Variants of a minibinder against molybdopterin-guanine dinucleotide biosynthesis protein B

The target was molybdopterin-guanine dinucleotide biosynthesis protein B from Pseudomonadota. Its site consisted mostly of loops, which mixed nonpolar side chains and accessible backbone groups with a few charged residues.

Target sequence: MRIFGLVGRSGAGKTTLLEKIVPILRERGRRVSTMKHTHHDFDIDRPGKDSHRHRAAGADQVMVVCGRRWALTTETPETAEPDIDALIGEMAPTDVLLIEGFHAHSHPKIEVHRPSLGHALMWRPGGDVVAVACDEPPIDAAAPTLDLNSPAAIVDFILDDARWDRASS

Starting sequence of the 84-residue binder: DDILRVRVLDADGRRRYLAAEIAEDGTAIGREAPGPFRNAFRYDHEGPEPDAEARIEAYVIYRGRLYRIVVSLRRVTFEARRVN

This is the structural model for those sequences.
């Protein structure tokens, strides 16, 4: 399984890039899953739905099923931040996992960057950002750069077995 | 025009504008300049108070080149160097 994070400053276009590369990954025969870490409480269900009522009543887990998909929600103990490696283990096997968030975890990350927004890079020498996908990529830079306007080239980078299969798990 | 422009918030939360010409060796020393600048890189410190010795290291892409910038909040200056 190949794991990459998507990171970037507000307005850089992380979700837009994800929406472009997921279909390309699938066209190339890869199964793709995503994971998003949010710092705020979230409800997948709308208030008044049966599944929301089950959770509000105190169910530890709620499973919702139809003929095309199912979803499982699990309440976490008040004392535990979820372990990303354990959460990955709960997911069905896939070829590519794209992660938004979990910045402290050491998985390789691609930064989405637009210099015109006036933000500094999240990239640092020796850090977890392994490439910068930039709409104005520099010609000669210490940081590996990708063309943000070429989603196919970004997919080629993600799928480069020679580069990523040599890394220890 | 190879001029790096930077905006910072000082310890009082006031916007300060710094600028420097980039030398041929890819270095720059930025000092306060008349602002505002529309195209300044932003180093907005958020929080109650920055450390008086606070220095903010950042990397920016400017005009097709990568620069390492170190901003001194106390002195209201920056030092920059091109990274090849």
């Amino acid at each position: 399984m190949r794991i990459f994070g998507l990171v970037g400053r507000s307005g850089a276009g992380k979700t837009t890039l994800l929406e472009k590369i997921v279909p390309i990954l699938r066209e190339r025969g890869r199964r793709v899953s995503t994971m998003k870490h949010t710092h705020h409480d979230f409800d997948i269900d709308r208030p008044g739905k049966d599944s929301h009522r089950h959770r509000a009543a105190g169910a530890d887990q709620v499973m919702v099923v139809c003929g095309r998909r199912w979803a499982l929600t699990t309440e976490t103990p008040e004392t535990a931040e979820p372990d990303i490696d354990a959460l990955i283990g709960e997911m069905a096997p896939t070829d590519v996992l794209l992660i938004e968030g979990f910045h402290a975890h050491s998985h390789p990350k691609i930064e989405v960057h637009r210099p015109s927004l006036g933000h500094a890079l999240m990239w640092r020498p020796g850090g977890d950002v392994v490439a910068v996908a930039c709409d104005e990529p520099p010609i000669d830079a210490a940081a590996p750069t990708l063309d943000l306007n070429s989603p196919a080239a970004i997919v080629d980078f993600i799928l480069d077995d020679a580069r990523w299969d040599r890394a220890s798990s | 025009d190879d001029i790096l422009r930077v905006r910072v918030l000082d310890a009082d939360g006031r916007r300060r504008y710094l600028a420097a010409e980039i030398a041929e060796d890819g270095t720059a020393i930025g000092r306060e300049a008349p602002g505002p600048f529309r195209n300044a890189f932003r180093y907005d410190h958020e929080g109650p108070e920055p450390d008086a010795e606070a220095r903010i290291e950042a990397y920016v892409i400017y005009r097709g080149r990568l620069y390492r910038i170190v901003v001194s909040l106390r002195r209201v200056t920056f030092e920059a160097r091109r990274v090849n």

All structures, and all gains, losses and ties in binding, were computed estimates rather than measurements.

In the starting complex, the binder's fourth strand formed much of the interface. Binder E57 paired with target R124, Y59 lay against the target segment from L121 to P125, V60 rested on A120, and I61 met P115, L121 and P138. From the fifth strand, binder L66 reached target W123 and A141, while a binder loop carrying F41 and R42 sat beside target G118. Each variant was made from, and compared with, the best design up to that point, called the parent.

The first variant combined G64M and V83F in binder loops. G64 had grazed target P138 and I139, and V83 had grazed D140, A141 and A142. For binding to the target, the pair was predicted to be very harmful. No reliable pose emerged, so new contacts could not be assigned. The larger side chains may have crowded the edge of the site, but neither swap could be blamed individually.

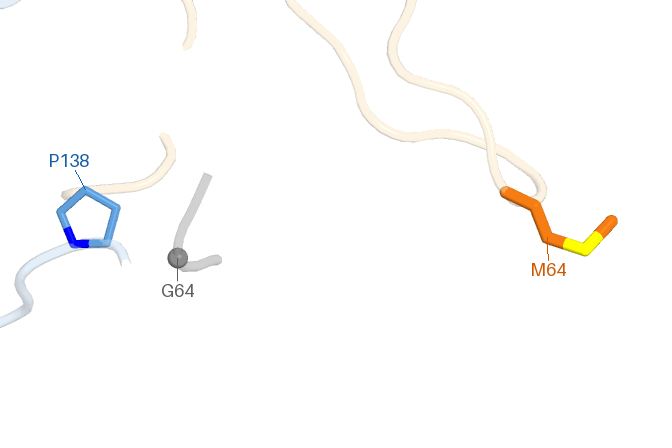
G64M near target P138, with the variant laid onto the parent's pose, the old side chain in gray, the new one in orange and the target in blue. The close-ups each come from a single predicted structure, whose polar contacts are dashed; only those that persist from model to model count as bonds in the text.

Y43V replaced a binder loop tyrosine that had only brushed target A120. Against the target, this variant was predicted to perform better than the parent. V43 made no lasting target contact, but binder E46 gained a salt bridge with target R9. Removing a bulky, little-used ring may have let the loop settle differently. Y43V was carried forward.

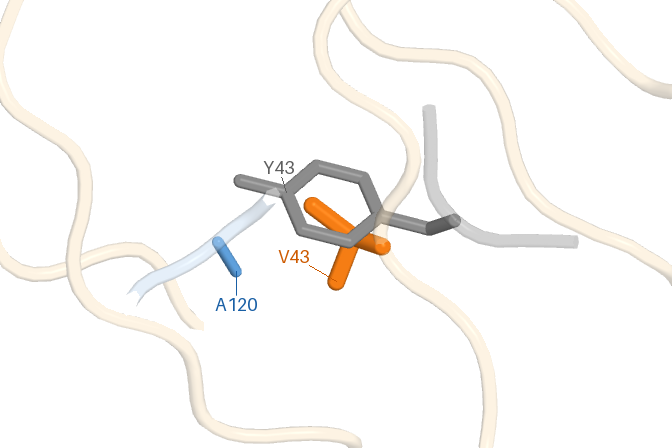
Y43V in the binder, shown with target A120.

R42G removed the side chain from the neighboring binder position. R42 had hydrogen-bonded to target H119 and the L117 backbone, lain against G118, and shared a backbone hydrogen bond with G118. When R42G was modeled, the complex was destabilized. Only the backbone bond to G118 survived. Glycine could not supply side-chain contacts and probably made the loop more flexible as well.

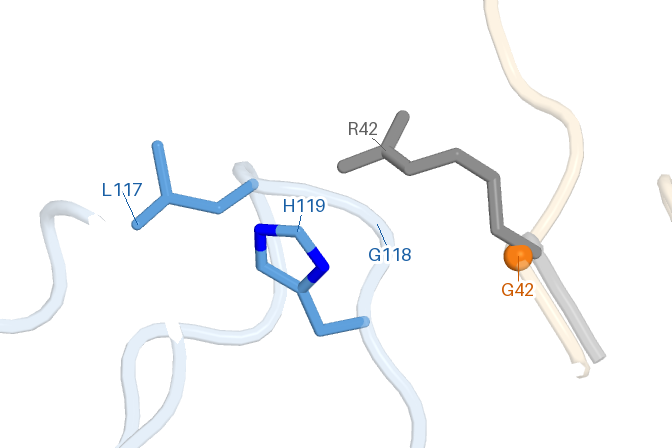
R42G in the binder, shown with target L117, G118 and H119.

The next variant paired E57N with V83A. Binder E57 had held target R124 through a salt bridge and a backbone hydrogen bond, whereas V83 had lightly touched target D140 and A142. In this double mutant, predicted binding was greatly diminished, and the binder could not be placed with confidence. Neutral asparagine cannot form a salt bridge with arginine, which offered a plausible explanation, although the effect of E57N was not separated from that of V83A.

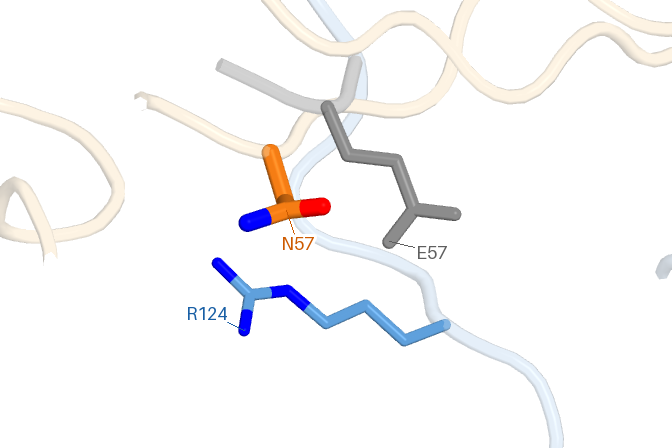
E57N in the binder, shown with target R124.

P48V and V60I were then introduced together. Binder P48, in a loop, had no persistent target contact, and V60 had rested on target A120. Carrying both swaps, the binder was expected to bind better than the parent. I60 stayed on A120, and V48 brushed target R124. Binder R42 gained a backbone hydrogen bond with A120, and binder H45 settled against target R9 and H119, while the E46 salt bridge to R9 disappeared. Releasing the proline's backbone constraint, enlarging the nonpolar strand residue, or both may have improved the loop's fit. Both swaps entered the parent.

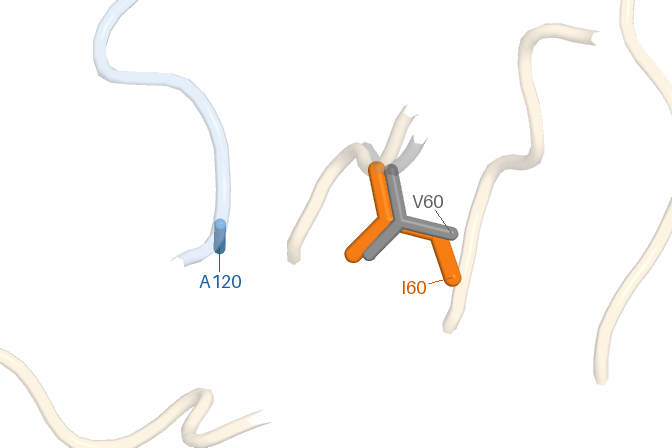
V60I in the binder, shown with target A120.

A54G removed a methyl group from a binder loop residue that had made no regular contact with the target. With A54G, the binder appeared in the model to bind more tightly. G54 also stayed clear of the target, and binder R42 lost its hydrogen bond to the target L117 backbone, so the contacts did not explain the gain. Glycine may have eased the backbone geometry leading into the fourth strand. This variant became the parent.

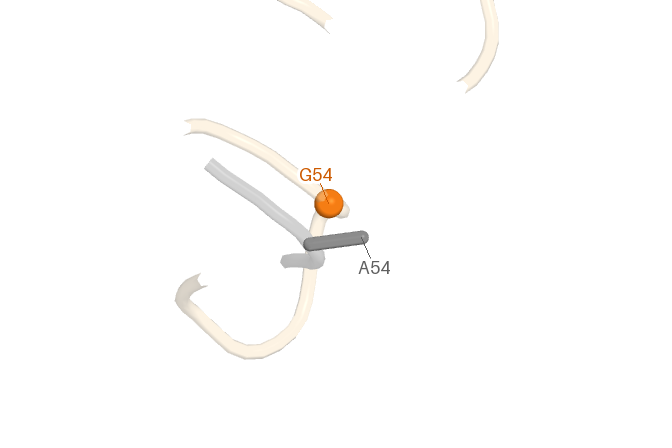
A54G in the binder, with no target residue close enough to be drawn.

I61A shortened a fourth-strand side chain that, in this parent, fitted against target H113, P115 and L121. For target binding, the swap was computed to be severely detrimental. A61 lost those partners and touched target I139 instead, while binder N84 gained contact with target D140 and a hydrogen bond to its backbone. Alanine was probably too small to cover the largely nonpolar patch, and the new contacts at the binder's terminus did not compensate.

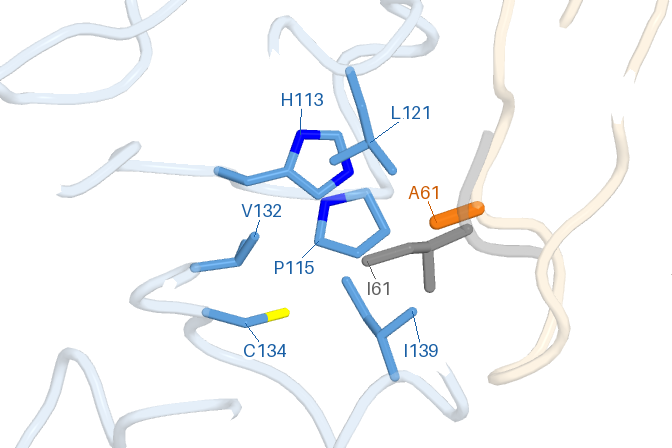
I61A in the binder, shown with target H113, P115, L121, V132, C134 and I139.

F41H changed a binder loop ring that had lain against target G118. The variant's predicted performance was far worse than the parent's. H41 kept only a glancing contact with G118. Because glycine leaves its backbone exposed, a flat phenyl ring can rest closely on it, and the smaller, more polar histidine probably covered that surface poorly.

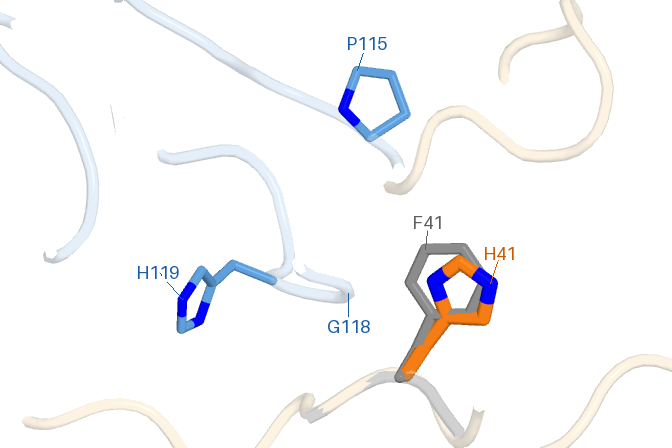
F41H in the binder, shown with target P115, G118 and H119.

V83N and N84T altered the binder's C-terminus, where V83 had skimmed target D140 and A141, and N84 had skimmed D140. When the pair was modeled, the stability of the complex was essentially unaffected. N83 formed a backbone hydrogen bond with target A142, and T84 rested on D140. Binder R42 regained contacts with target L117, G118 and H119, but binder H45 lost its contact with H119 and its bond to the A120 backbone. These gains and losses may have canceled out. The swaps were not retained.

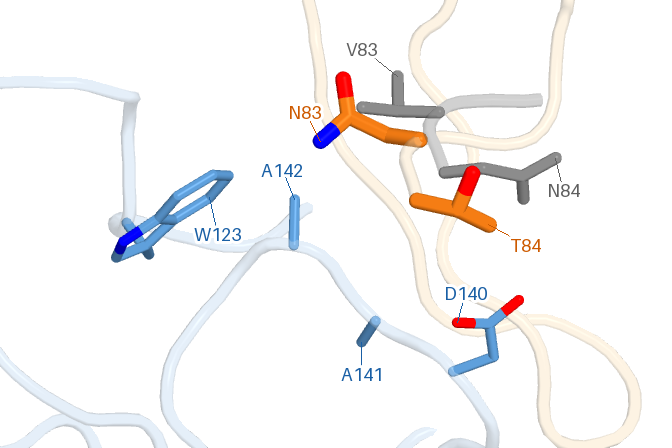
V83N and N84T in the binder, shown with target W123, D140, A141 and A142.

Y59T replaced the fourth-strand tyrosine, which had spanned target L121, W123, R124 and P125 and shared a backbone hydrogen bond with L121. In this mutant, computed binding was sharply diminished. T59 kept the backbone bond but lay against L121 alone. Binder E57 also lost its salt bridge and hydrogen bond to R124, and binder L66 lost W123. Threonine suits a strand, but the tyrosine ring apparently both covered this target loop and supported the neighboring interactions.

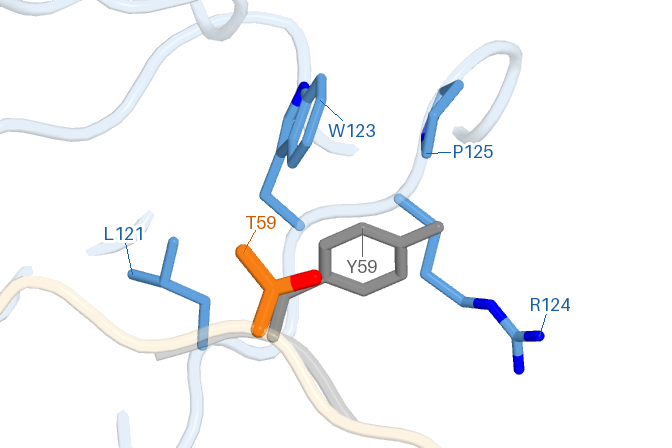
Y59T in the binder, shown with target L121, W123, R124 and P125.

I61Y put an aromatic ring where the binder's isoleucine had met target H113, P115 and L121. Carrying I61Y, the binder was predicted to bind much like the parent. Y61 kept P115 and L121, gave up H113 and hydrogen-bonded to target T145. Binder R65 also gained contact with target I139 and a salt bridge with D140. The ring seemed to preserve enough nonpolar contact to stand in for isoleucine, although the added polar bonds brought no net advantage. The parent kept I61.

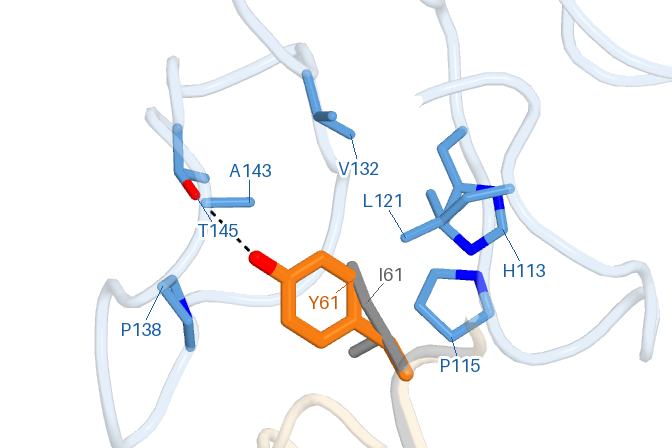
I61Y in the binder, shown with surrounding target residues including H113, P115, L121 and T145.

I61K placed a charged, flexible side chain at the same position, in place of the isoleucine against target H113, P115 and L121. With I61K, the binder appeared in the prediction to bind far less tightly. No dependable pose was obtained. A likely reason was the cost of removing water from lysine's charged tip beside a mostly nonpolar surface.

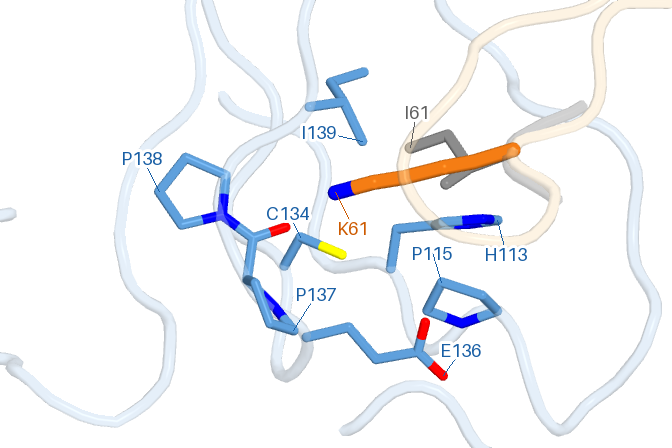
I61K laid onto the parent's pose, shown with target residues including H113, P115, C134 and P138.

G64K added a side chain to the binder loop glycine that had grazed target P138 and I139. For binding to the target, the swap was predicted to be of little consequence. K64 lay against I139 and formed a backbone hydrogen bond with it, and binder R42 recovered its bond to the target L117 backbone. The position evidently had room for a long side chain, so length at 64 alone was unlikely to explain the earlier result for G64M with V83F. The parent was unchanged.

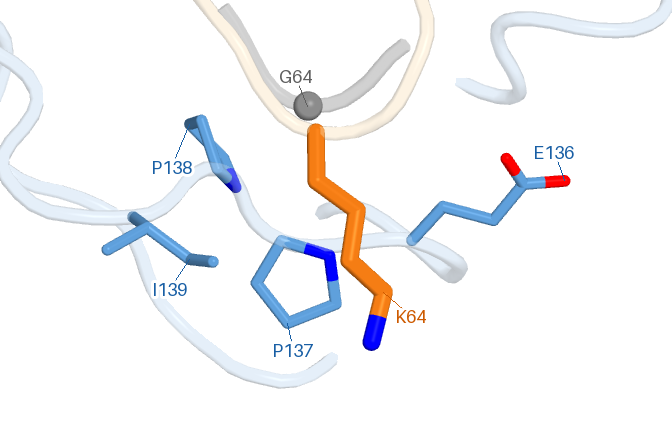
G64K in the binder, shown with target E136, P137, P138 and I139.

Y59Q substituted a flexible amide for the binder ring that had covered target L121, W123, R124 and P125. Against the target, this variant was computed to perform far worse than the parent. Q59 retained the L121 backbone bond and still touched L121 and W123, but no longer R124 or P125. Binder R42 and H45 lost their hydrogen bonds to the target A120 backbone, and L66 again lost W123. Together with Y59T, this suggested that the backbone bond was insufficient without a broad ring above it.

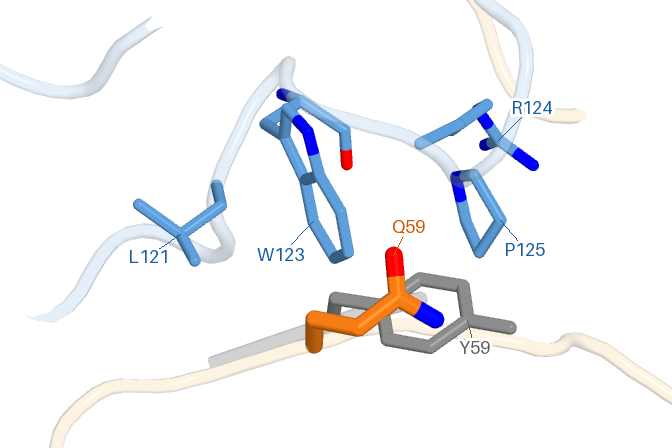
Y59Q in the binder, shown with target L121, W123, R124 and P125.

I61W introduced the largest aromatic side chain where isoleucine had contacted target H113, P115 and L121. When I61W was modeled, the complex was destabilized. W61 touched target H113, P115, P138 and T145 but lost L121, and binder V83 gained contact with target A142. The indole may have been too bulky to sit as isoleucine or tyrosine did. The penalty was smaller than with alanine or lysine, consistent with a preference for substantial nonpolar surface here.

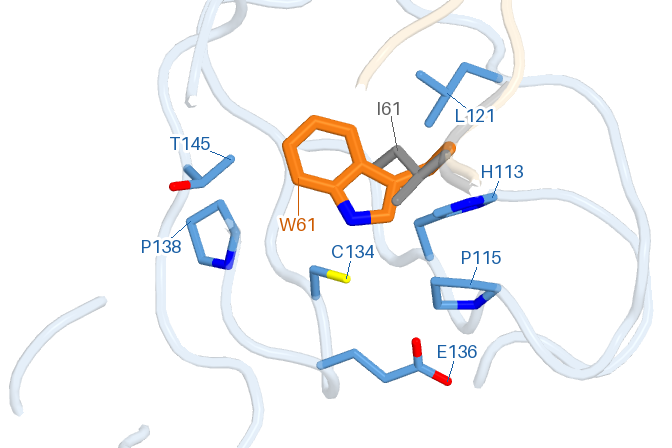
I61W in the binder, shown with target residues including H113, P115, L121, P138 and T145.

H45W enlarged a binder loop residue that had nestled against target R9, H119 and A120 and hydrogen-bonded to the A120 backbone. In this mutant, predicted binding was diminished. W45 still touched R9 and A120 but lost H119 and the hydrogen bond, while binder R42 regained its bond to the target L117 backbone. The compact histidine probably placed a ring nitrogen in a bonding position that tryptophan could not match.

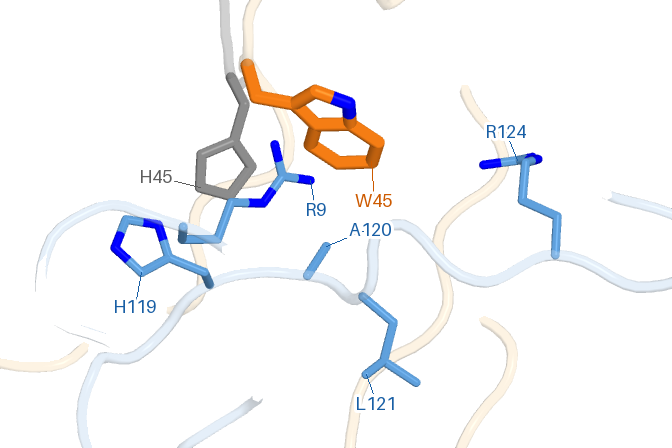
H45W in the binder, shown with target R9, H119, A120, L121 and R124.

G64E brought an acidic side chain to the binder glycine that had lightly contacted target P138 and I139. Carrying G64E, the binder was expected to bind worse than the parent. E64 made the backbone hydrogen bond to I139 seen with lysine, but without the accompanying packing. Repulsion from nearby target E136 and D140 might explain why glutamate was penalized where lysine was tolerated.

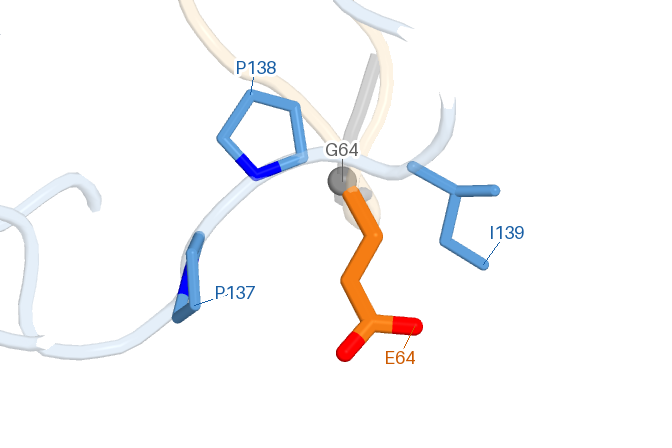
G64E in the binder, shown with target P137, P138 and I139.

R42L exchanged the binder loop arginine for a branched nonpolar residue. In this parent, R42 had shared backbone hydrogen bonds with target G118 and A120. With R42L, the modeled binder appeared to bind much less tightly. L42 kept only the G118 bond, and binder H45 lost both its contact with target H119 and its bond to the A120 backbone. As glycine had also been unfavorable in an earlier parent, arginine's long polar side chain may have helped position the loop, even when the steady contacts ran through its backbone.

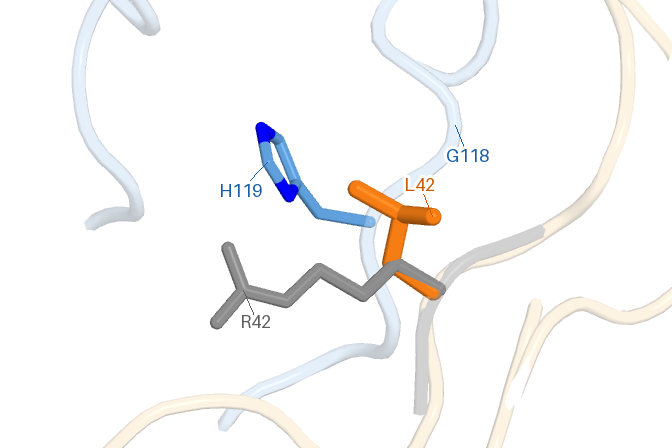
R42L in the binder, shown with target G118 and H119.

The best design overall was the parent established by A54G, which carried Y43V, P48V, A54G and V60I. It was predicted to bind far better than the starting design, and its interface was modeled with confidence.

Final sequence: DDILRVRVLDADGRRRYLAAEIAEDGTAIGREAPGPFRNAFRVDHEGVEPDAEGRIEAYIIYRGRLYRIVVSLRRVTFEARRVN

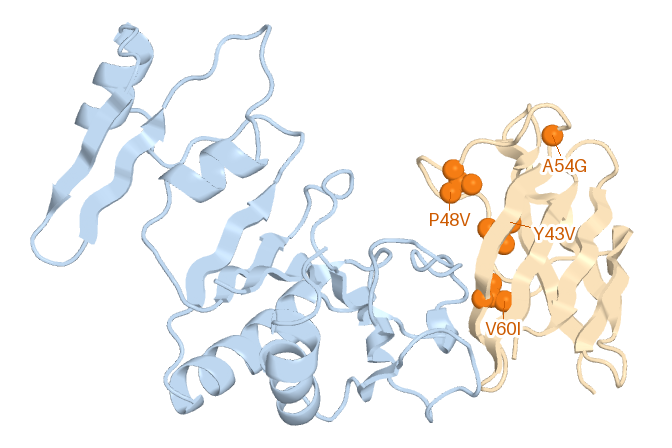
The whole final complex, with the target in pale blue, the binder in pale orange and side chains that differ from the start as orange spheres.

Taken together, the predictions favored a binder whose fourth strand covered the target's nonpolar loop surface. Binder position 59 called for tyrosine's broad ring across target L121, W123, R124 and P125. Position 61 called for a sizable, uncharged side chain reaching target P115 and L121, with isoleucine and tyrosine about equal. Binder I60 on target A120, L66 on W123 and an acidic E57 opposite R124 completed this face, although none was tested alone. In the binder's adjoining loop, the predictions favored phenylalanine at 41 against target G118, arginine at 42 along the G118 and A120 backbone, and histidine at 45 bonded to A120. Away from the main contacts, they favored valine at 43, glycine at 54 and, in combination with I60, valine at 48.

The predictions argued against smaller polar residues at binder positions 41 and 59, glycine or leucine at 42, tryptophan at 45, an acidic residue at 64, and a very small, charged or oversized residue at 61. Extra contacts around the rim, from position 64 or the C-terminus, brought no predicted gain in binding.